# A Four-Helix Minibinder on a Transglutaminase-like Protein: A Worked Example

## The chemical problem

The target was a transglutaminase-like superfamily protein from *Granulicella pectinivorans*; the sequence shown may be only one domain of it. Its binding site posed two problems at once. At the centre lay a nonpolar pocket lined by the target's L35, Y43, L44, M47, L90 and F145, which called for greasy side chains. Around it stood charged residues (D36, R48, R82, K111) and stretches of exposed backbone, which called for polar partners. A binder had to satisfy both without burying a charge where it had no partner.

Target sequence: MKGLRQRFRILFIRKRDLPLAMQASAWLFLAWLALDVLPGKLYLPMMRPDAREITLSDDDVQTYARRVRWSVRAAAKRVPWRAVCFHEGLAAHQMLSRAGISSLLHYGVDKTEGGGLEAHVWVTAGAWIVVGGEAYARFTEIATFGAKSK

The starting design was a 94-residue minibinder. Its helix 4 lay over the pocket, while helices 2 and 3 and the loop between them met the target's strands.

Starting binder sequence: HFSRRIRRLIRRISRRLSPSVAREFRQIVERMAAVLDDDQIIRILELLLRRVEEAAEEQEQEQQQQSQQQQEEEQLYVLEFAAMKSIFEVQRNQ

Predicted structure:
Amino acid sequence: MKGLRQRFRILFIRKRDLPLAMQASAWLFLAWLALDVLPGKLYLPMMRPDAREITLSDDDVQTYARRVRWSVRAAAKRVPWRAVCFHEGLAAHQMLSRAGISSLLHYGVDKTEGGGLEAHVWVTAGAWIVVGGEAYARFTEIATFGAKSK
Amino acid sequence: HFSRRIRRLIRRISRRLSPSVAREFRQIVERMAAVLDDDQIIRILELLLRRVEEAAEEQEQEQQQQSQQQQEEEQLYVLEFAAMKSIFEVQRNQ
């Protein structure tokens, strides 16, 4: 009975987060438009963070950040357009900012052995790395942006 | 100790920015120079220049009623997003 109860719990967790995964898909689409498709002036207004000021406990921040991570990663594997760390980072940053969680999008670079450029994006909410945490330490951070709290 | 072409690009981009945003921009370039070769920096800055110039023209049409602080915040957002997009495109096209 242990495995069946655990399967039910896993299924309920994923179903509970399905609307958030649909939201993540929409943000991944907008990030794809902004990064891969739209030139010039059209992409800036659509990706401007819309920060809300809500005070959350560290536990509530961590709980929501885990849901955002799962939702963005799940959506990125399933959408029919390109969704890499840049798109995942933008989507996560938008979702956290709109939930009133102060978050930062970091981007960094490294040089490959072949002389090319490699870039990575990761998003933090306080002490938590929401997306991009597997590789971030290898990269030199160039800048951050986002709705950093006043 | 930047090359002449990089210094020219920095000057052209900085001309479009407030002094405080230009300081942030110079820090971004210095962080890139710690890791990247001049050719990579030049490619990123050429894309960034185009994007900053496009955004500046749009902002001039829209900013008649904004405070100076709001204008600097908007310039910083433009710079940081355009830098990120420029880096993304250089990586994608190599």
């Amino acid at each position: 009975m242990k495995g069946l109860r655990q399967r039910f719990r896993i299924l309920f967790i994923r179903k509970r987060d399905l609307p958030l995964a649909m939201q993540a898909s929409a943000w991944l689409f907008l990030a794809w438009l902004a990064l891969d498709v739209l030139p010039g002036k059209l992409y800036l207004p659509m990706m401007r963070p819309d920060a809300r000021e809500i005070t959350l406990s560290d536990d509530d921040v961590q709980t929501y950040a885990r849901r955002v991570r799962w939702s963005v990663r799940a959506a990125a594997k399933r959408v029919p357009w390109r969704a890499v760390c840049f798109h995942e980072g933008l989507a996560a940053h938008q979702m956290l900012s709109r939930a009133g969680i102060s978050s930062l999008l970091h981007y960094g670079v490294d040089k490959t052995e072949g002389g090319g450029l490699e870039a990575h994006v990761w998003v933090t909410a306080g002490a938590w790395i929401v997306v991009g945490g597997e590789a971030y330490a290898r990269f030199t951070e160039i800048a951050t942006f986002g709705a950093k709290s006043k | 100790h930047f090359s002449r072409r990089i210094r020219r690009l920095i000057r052209r981009i900085s001309r479009r920015l407030s002094p405080s945003v230009a300081r942030e921009f110079r820090q971004i370039v210095e962080r890139m120079a710690a890791v990247l070769d001049d050719d990579q920096i030049i490619r990123i800055l050429e894309l960034l220049l185009r994007r900053v110039e496009e955004a500046a023209e749009e902002q001039e049409q829209e900013q008649q009623q904004q405070s100076q602080q709001q204008q600097e915040e908007e310039q910083l957002y433009v710079l940081e997003f355009a830098a990120m997009k420029s880096i993304f495109e250089v990586q994608r096209n190599q």

Single swaps were tried in turn, each on the incumbent, the best design so far. A swap was carried forward only if its mutant ranked above the incumbent. Both the structures and the verdicts were computed, not measured: a structure prediction model scored each interface, and whether any of these designs truly binds is unknown.

## Helix 4 over the nonpolar pocket

The first mutant carried F81S, in the middle of helix 4. It was predicted to bind worse than the starting design, so F81 stayed. In the incumbent, F81 filled the pocket, touching the target's L35, Y43, L44, M47, L90 and F145. The serine kept only Y43. A small, polar side chain probably could not replace a large aromatic one among so many nonpolar neighbours.

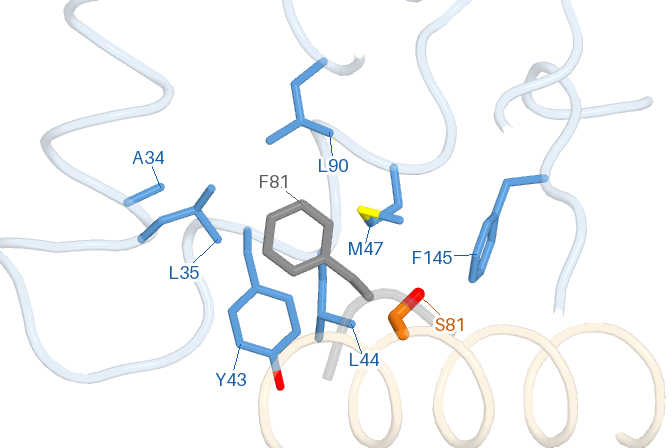
F81S in close-up, with the old side chain gray, the new one orange, and the target's A34, L35, Y43, L44, M47, L90 and F145 blue. These views use one predicted model apiece and draw its polar contacts as dashes; some don't hold up in repeat predictions, and the text doesn't count them.

K85M changed a residue one helical turn further along. This mutant too was disfavored by the calculation, and K85 was kept. The lysine had done two jobs: its side chain hydrogen-bonded to the target's backbone at A34 and L38, and it packed against L35 and Y43. Methionine preserved the packing but lost both hydrogen bonds, which it had no charged or polar end group to make. That loss is the likeliest reason for the result.

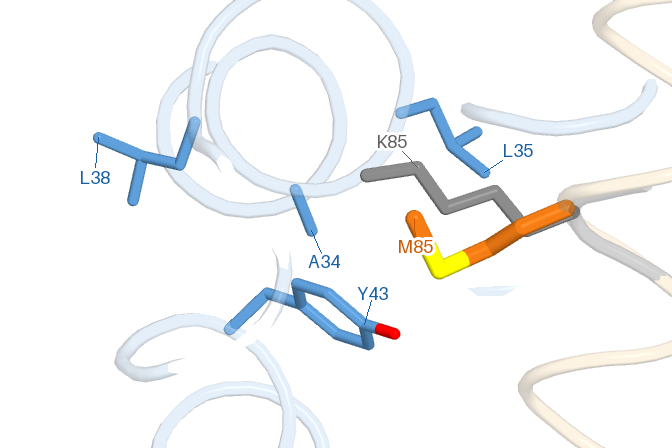
K85M beside the target's A34, L35, L38 and Y43.

## The end of the chain and the middle of helix 3

Q94G altered the binder's last residue, in the loop after helix 4. The calculation gave a large predicted loss, and Q94 remained. Q94 had rested on the target's G116 and L117, and its side chain had hydrogen-bonded to the backbone of L117. Glycine has no side chain with which to do either. The model could not place this mutant with confidence, so its new contacts could not be read, but the missing side chain is a plausible cause.

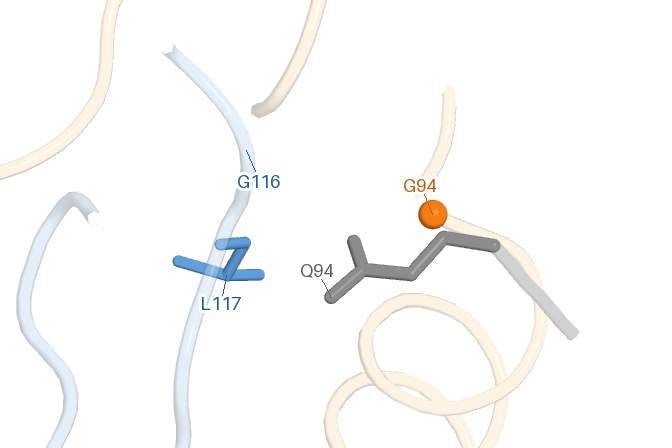
Q94G at the end of the binder chain, near the target's G116 and L117.

A55E sat in helix 3, at a position with no steady contact to the target. The mutant was expected to be a far weaker binder, and the incumbent kept A55. No reliable pose emerged for the glutamate. The contacts do not explain this result: the alanine had none to lose, and the target's nearby K41 might even have been expected to welcome a negative charge.

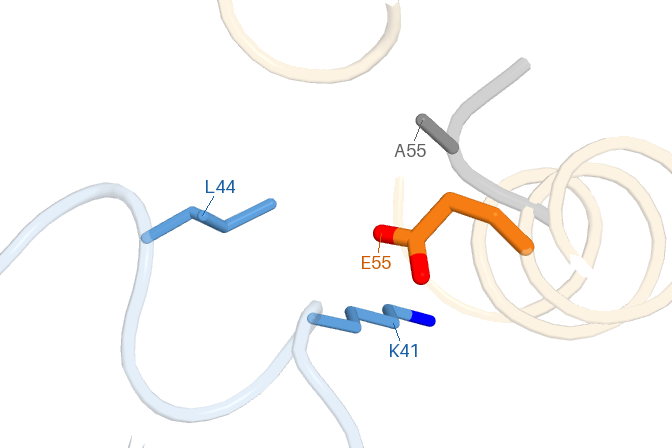
A55E on helix 3, with the target's K41 and L44.

## Helix ends and the strand surface

Q91N was a subtle swap near the end of helix 4, since both side chains carry the same amide group. Even so, it was predicted to bind far worse, and Q91 was retained. The glutamine had packed on the target's L117, E118 and A119 and hydrogen-bonded through its side chain to the backbone of A119. Asparagine is shorter, and may have fallen short of those partners, though with no trustworthy pose this could not be checked.

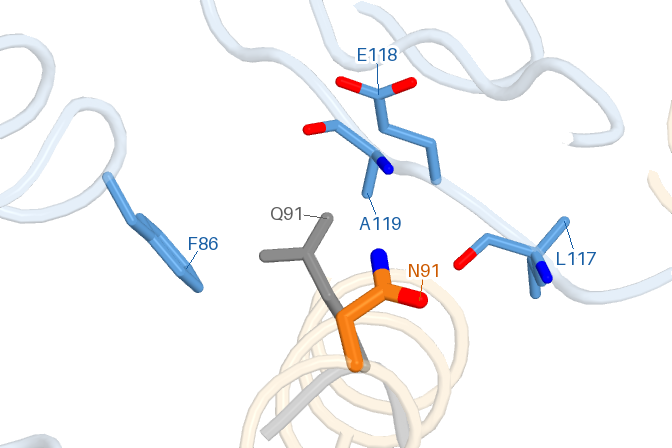
Q91N near the target's F86, L117, E118 and A119.

M32F, in helix 2, exchanged one nonpolar side chain for another. The calculation strongly disfavored it, so M32 stayed in the incumbent. The methionine had packed on the target's I142. Phenylalanine is bulkier and more rigid, and perhaps did not fit against that strand residue. The inference is weak, because the mutant's position at the interface was never confidently predicted.

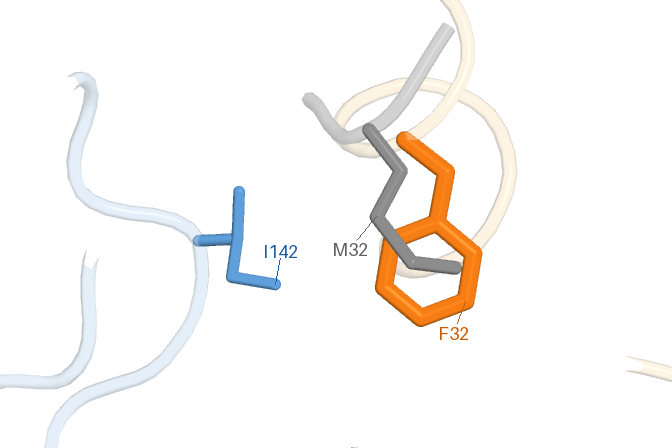
M32F on helix 2, facing the target's I142.

I44E put a negative charge on helix 3 in place of a nonpolar side chain. A large predicted loss followed, and I44 was kept. The isoleucine had only grazed the target's L117. A charge would suit that leucine poorly, but so slight a contact hardly accounts for so large an effect, and the uncertain placement of the mutant left the rest unexplained.

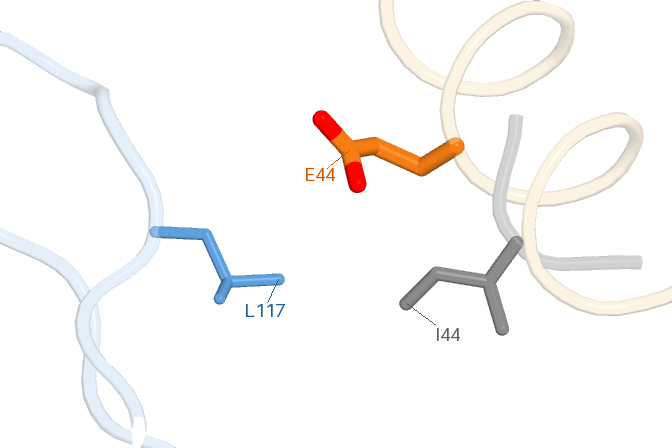
I44E laid onto the earlier design's pose, with the target's L117.

## The pocket floor and the strand edge

M84T returned to helix 4, on the face turned toward the pocket. The mutant was expected to bind far more weakly than the incumbent, which kept M84. The methionine had packed against the target's F86, L90, Y107 and F145, a wholly nonpolar and aromatic group. Threonine is shorter and carries a hydroxyl, so it probably filled this space less well. The model offered no dependable pose to test the idea.

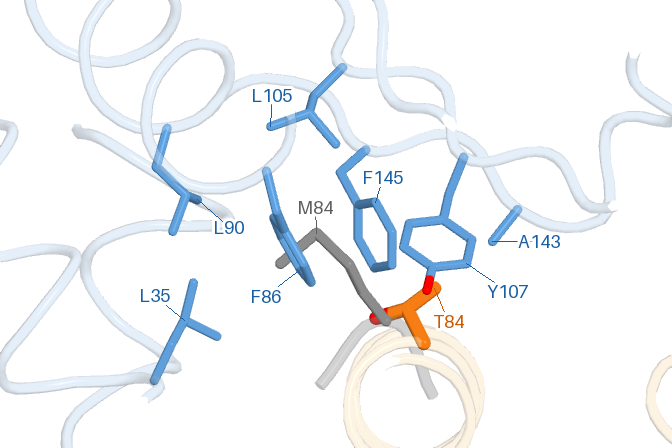
M84T among the target's L35, F86, L90, L105, Y107, A143 and F145.

Q40F fell at the start of helix 3, where the binder met a glycine-rich stretch of strand. It was predicted to bind far worse, and Q40 stayed in place. The glutamine's side chain had hydrogen-bonded to the target's backbone at G115 and G116. Phenylalanine cannot make such bonds, which may be why the swap failed in the calculation, although its own contacts could not be resolved.

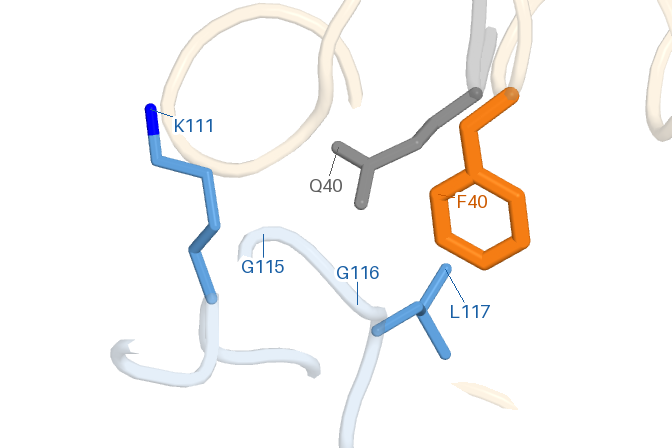
Q40F laid onto the earlier design's pose, with the target's K111, G115, G116 and L117.

E80K reversed a charge on helix 4, beside the target's strands. This mutant was strongly favored by the calculation and became the new incumbent, so K80 was carried forward. E80 had packed on the target's F145, while its backbone hydrogen-bonded to Y107. Lysine kept both contacts, and its side chain added a hydrogen bond to the backbone of T144. Elsewhere, Q91 gave up its packing on E118. The added bond is the clearest candidate for the gain, though it may not be the whole story.

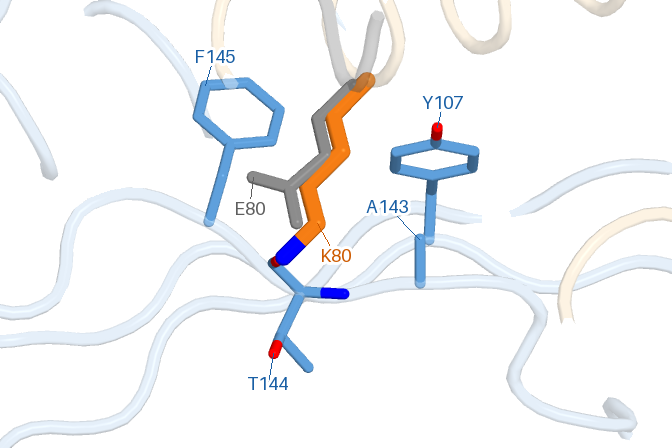
E80K beside the target's Y107, A143, T144 and F145.

## The outer faces of helices 2 and 3

E30R, also a charge reversal, lay on helix 2. The calculation saw essentially no change, so E30 was left as it was. Neither the glutamate nor the arginine had a steady contact with the target. With no partner nearby, the sign of the charge probably mattered little.

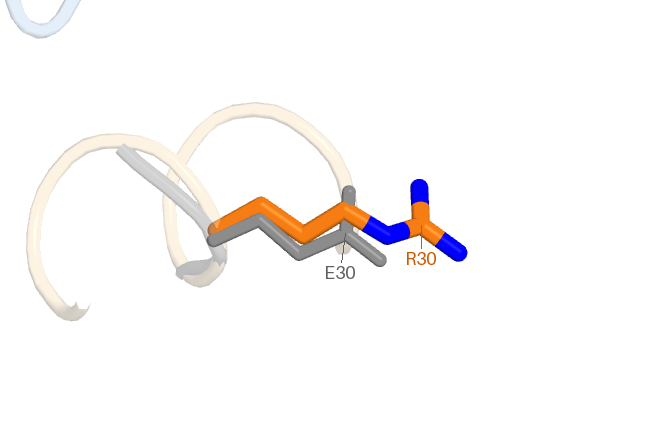
E30R on helix 2, where no target residue is close enough to be drawn.

A55V revisited the middle of helix 3, this time with a slightly larger nonpolar side chain. The mutant was predicted to bind better than the incumbent and replaced it, so V55 now joined K80. Alanine had made no steady contact, whereas valine packed on the target's K41. The extra nonpolar bulk plausibly gave helix 3 a hold there that alanine was too small to provide.

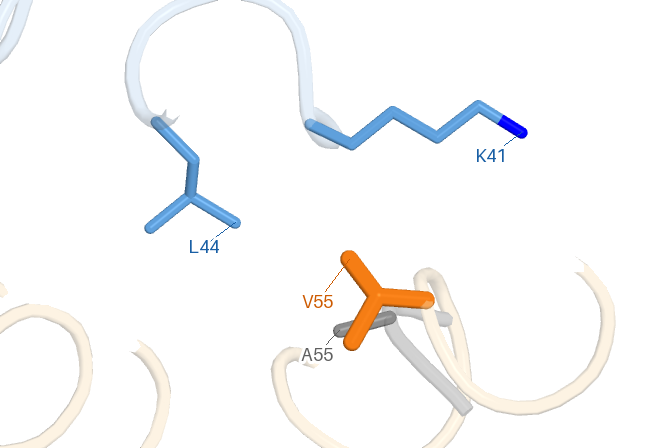
A55V on helix 3, with the target's K41 and L44.

## Around D36, the pocket and the helix 3 flank

F88Y added a hydroxyl to an aromatic ring near the end of helix 4. Its predicted binding was about level with the incumbent's, and F88 was kept. The phenylalanine had packed on the target's L35, D36, R82, F86 and H87. Tyrosine held on to most of that packing and gained hydrogen bonds to D36 and R82, while no longer packing on R82. The new polar contacts may simply have been offset by the cost of placing a hydroxyl there.

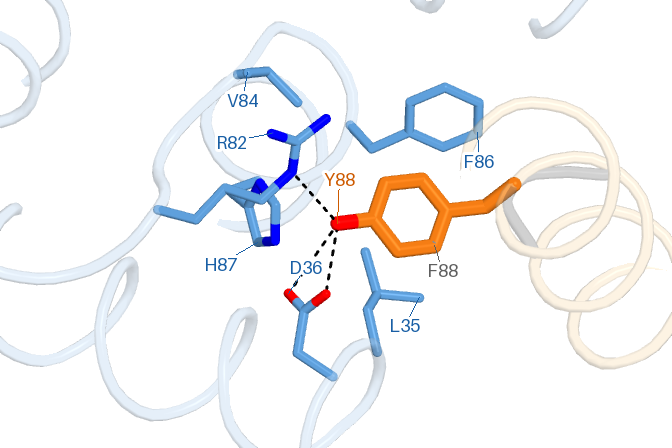
F88Y with the target's L35, D36, R82, V84, F86 and H87.

M84W placed a much larger aromatic side chain in the pocket. It was expected to be a far weaker binder, and M84 was again retained. On contacts alone this is surprising: tryptophan kept the methionine's partners F86, L90, Y107 and F145 and also reached the target's L35, L105 and V121. The contact list therefore does not explain the loss. Too much bulk for the space is a reasonable guess, but only a guess.

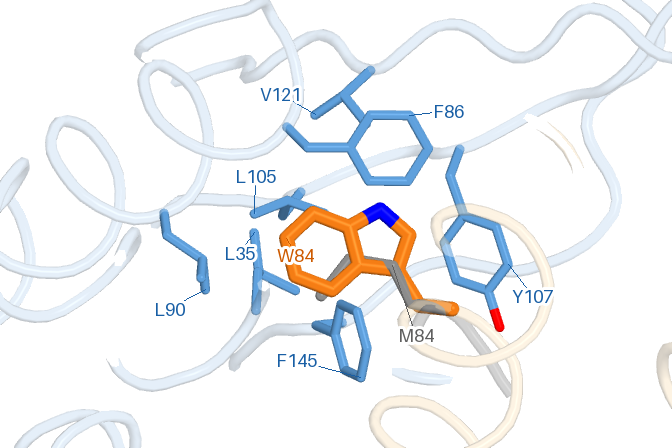
M84W among the target's L35, F86, L90, L105, Y107, V121 and F145.

R51F replaced a charged side chain on helix 3 with an aromatic one. The calculation put this mutant roughly on a par with the incumbent, which kept R51. The arginine had scarcely met the target's Y43; phenylalanine packed on both G40 and Y43. Meanwhile the binder's Y77 lost its side-chain hydrogen bonds to the backbone of L44 and R48, and E73 gained one to S149. Gains and losses may have roughly cancelled.

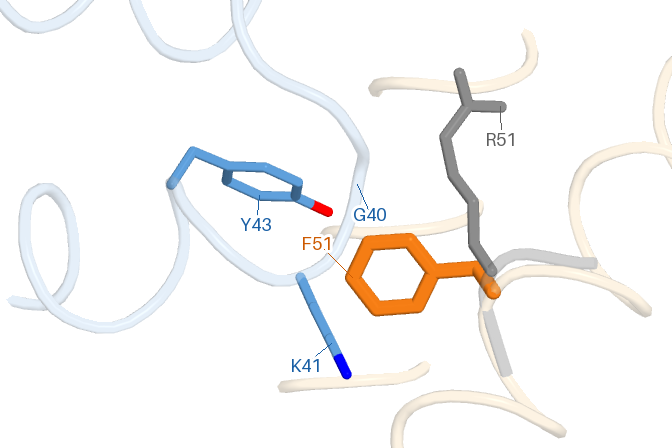
R51F beside the target's G40, K41 and Y43.

M84R tested a long, positively charged side chain at the same pocket position. A large predicted loss resulted, and M84 stayed. Arginine still packed on the target's F86 and Y107, and the binder's backbone there hydrogen-bonded to Y107, but the packing on L90 and F145 was gone. Contacts also disappeared further away, including the salt bridge between the binder's E74 and the target's R48. A positive charge was probably a poor match for nonpolar surroundings.

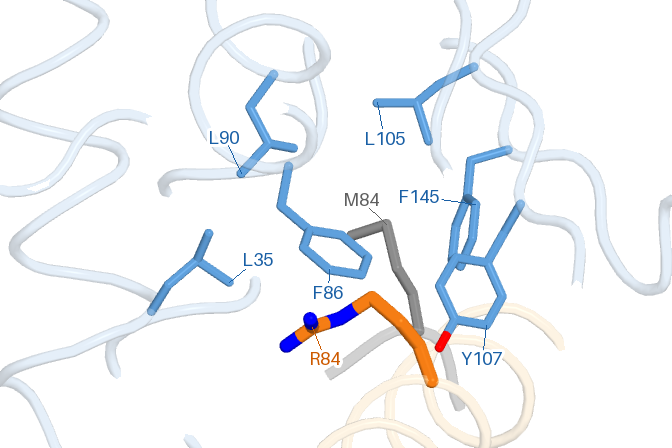
M84R with the target's L35, F86, L90, L105, Y107 and F145.

## The finished interface

The best design overall was therefore the starting binder with E80K/A55V. Together, the two swaps made it a far stronger predicted binder than the start.

Final binder sequence: HFSRRIRRLIRRISRRLSPSVAREFRQIVERMAAVLDDDQIIRILELLLRRVEEVAEEQEQEQQQQSQQQQEEEQLYVLKFAAMKSIFEVQRNQ

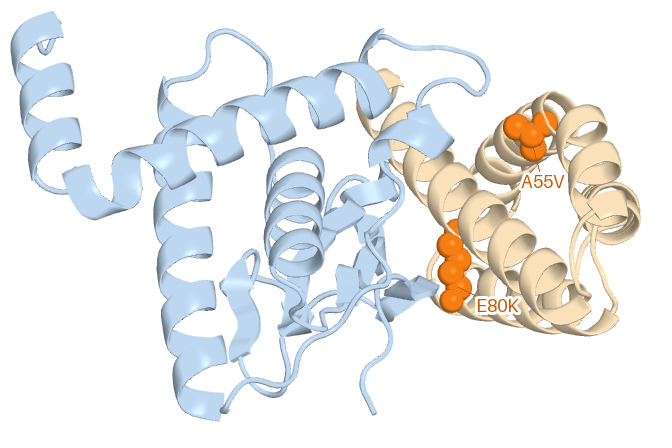
The whole final complex, with the target pale blue, the binder pale orange, and the side chains that differ from the start, K80 and V55, as orange spheres.

## What this target wants from a binder

The predictions favor a nonpolar core on helix 4. Position 81 needs a large side chain that can fill the pocket; phenylalanine did, and serine did not. Position 84 appears narrower in its demands. Methionine outranked a shorter polar residue, a bulky aromatic and a positive charge, which points to a flexible nonpolar side chain of middling size. Position 88 accepted either phenylalanine or tyrosine. On helix 2, methionine at 32 was preferred to phenylalanine, so a larger nonpolar side chain was not automatically an improvement.

Around that core, the predictions favor polar side chains long enough to reach the target's exposed backbone: glutamine at 40, 91 and 94, and lysine at 80 and 85. At 91, shortening the side chain while keeping its amide was enough for a large predicted loss.

On helix 3, position 55 favored a modest nonpolar residue near the target's K41 and strongly disfavored glutamate, for reasons the contacts leave open. Glutamate was also a poor choice at 44. Positions 30 and 51 tolerated drastic swaps and offered little to gain from those tried.

The things to avoid, then, are polar or charged groups in the pocket, excess bulk at 84, and the loss of side chains that hold the target's backbone. Each of these lessons rests on one to three swaps per position and on computation alone, so they are best treated as hypotheses to take into an experiment.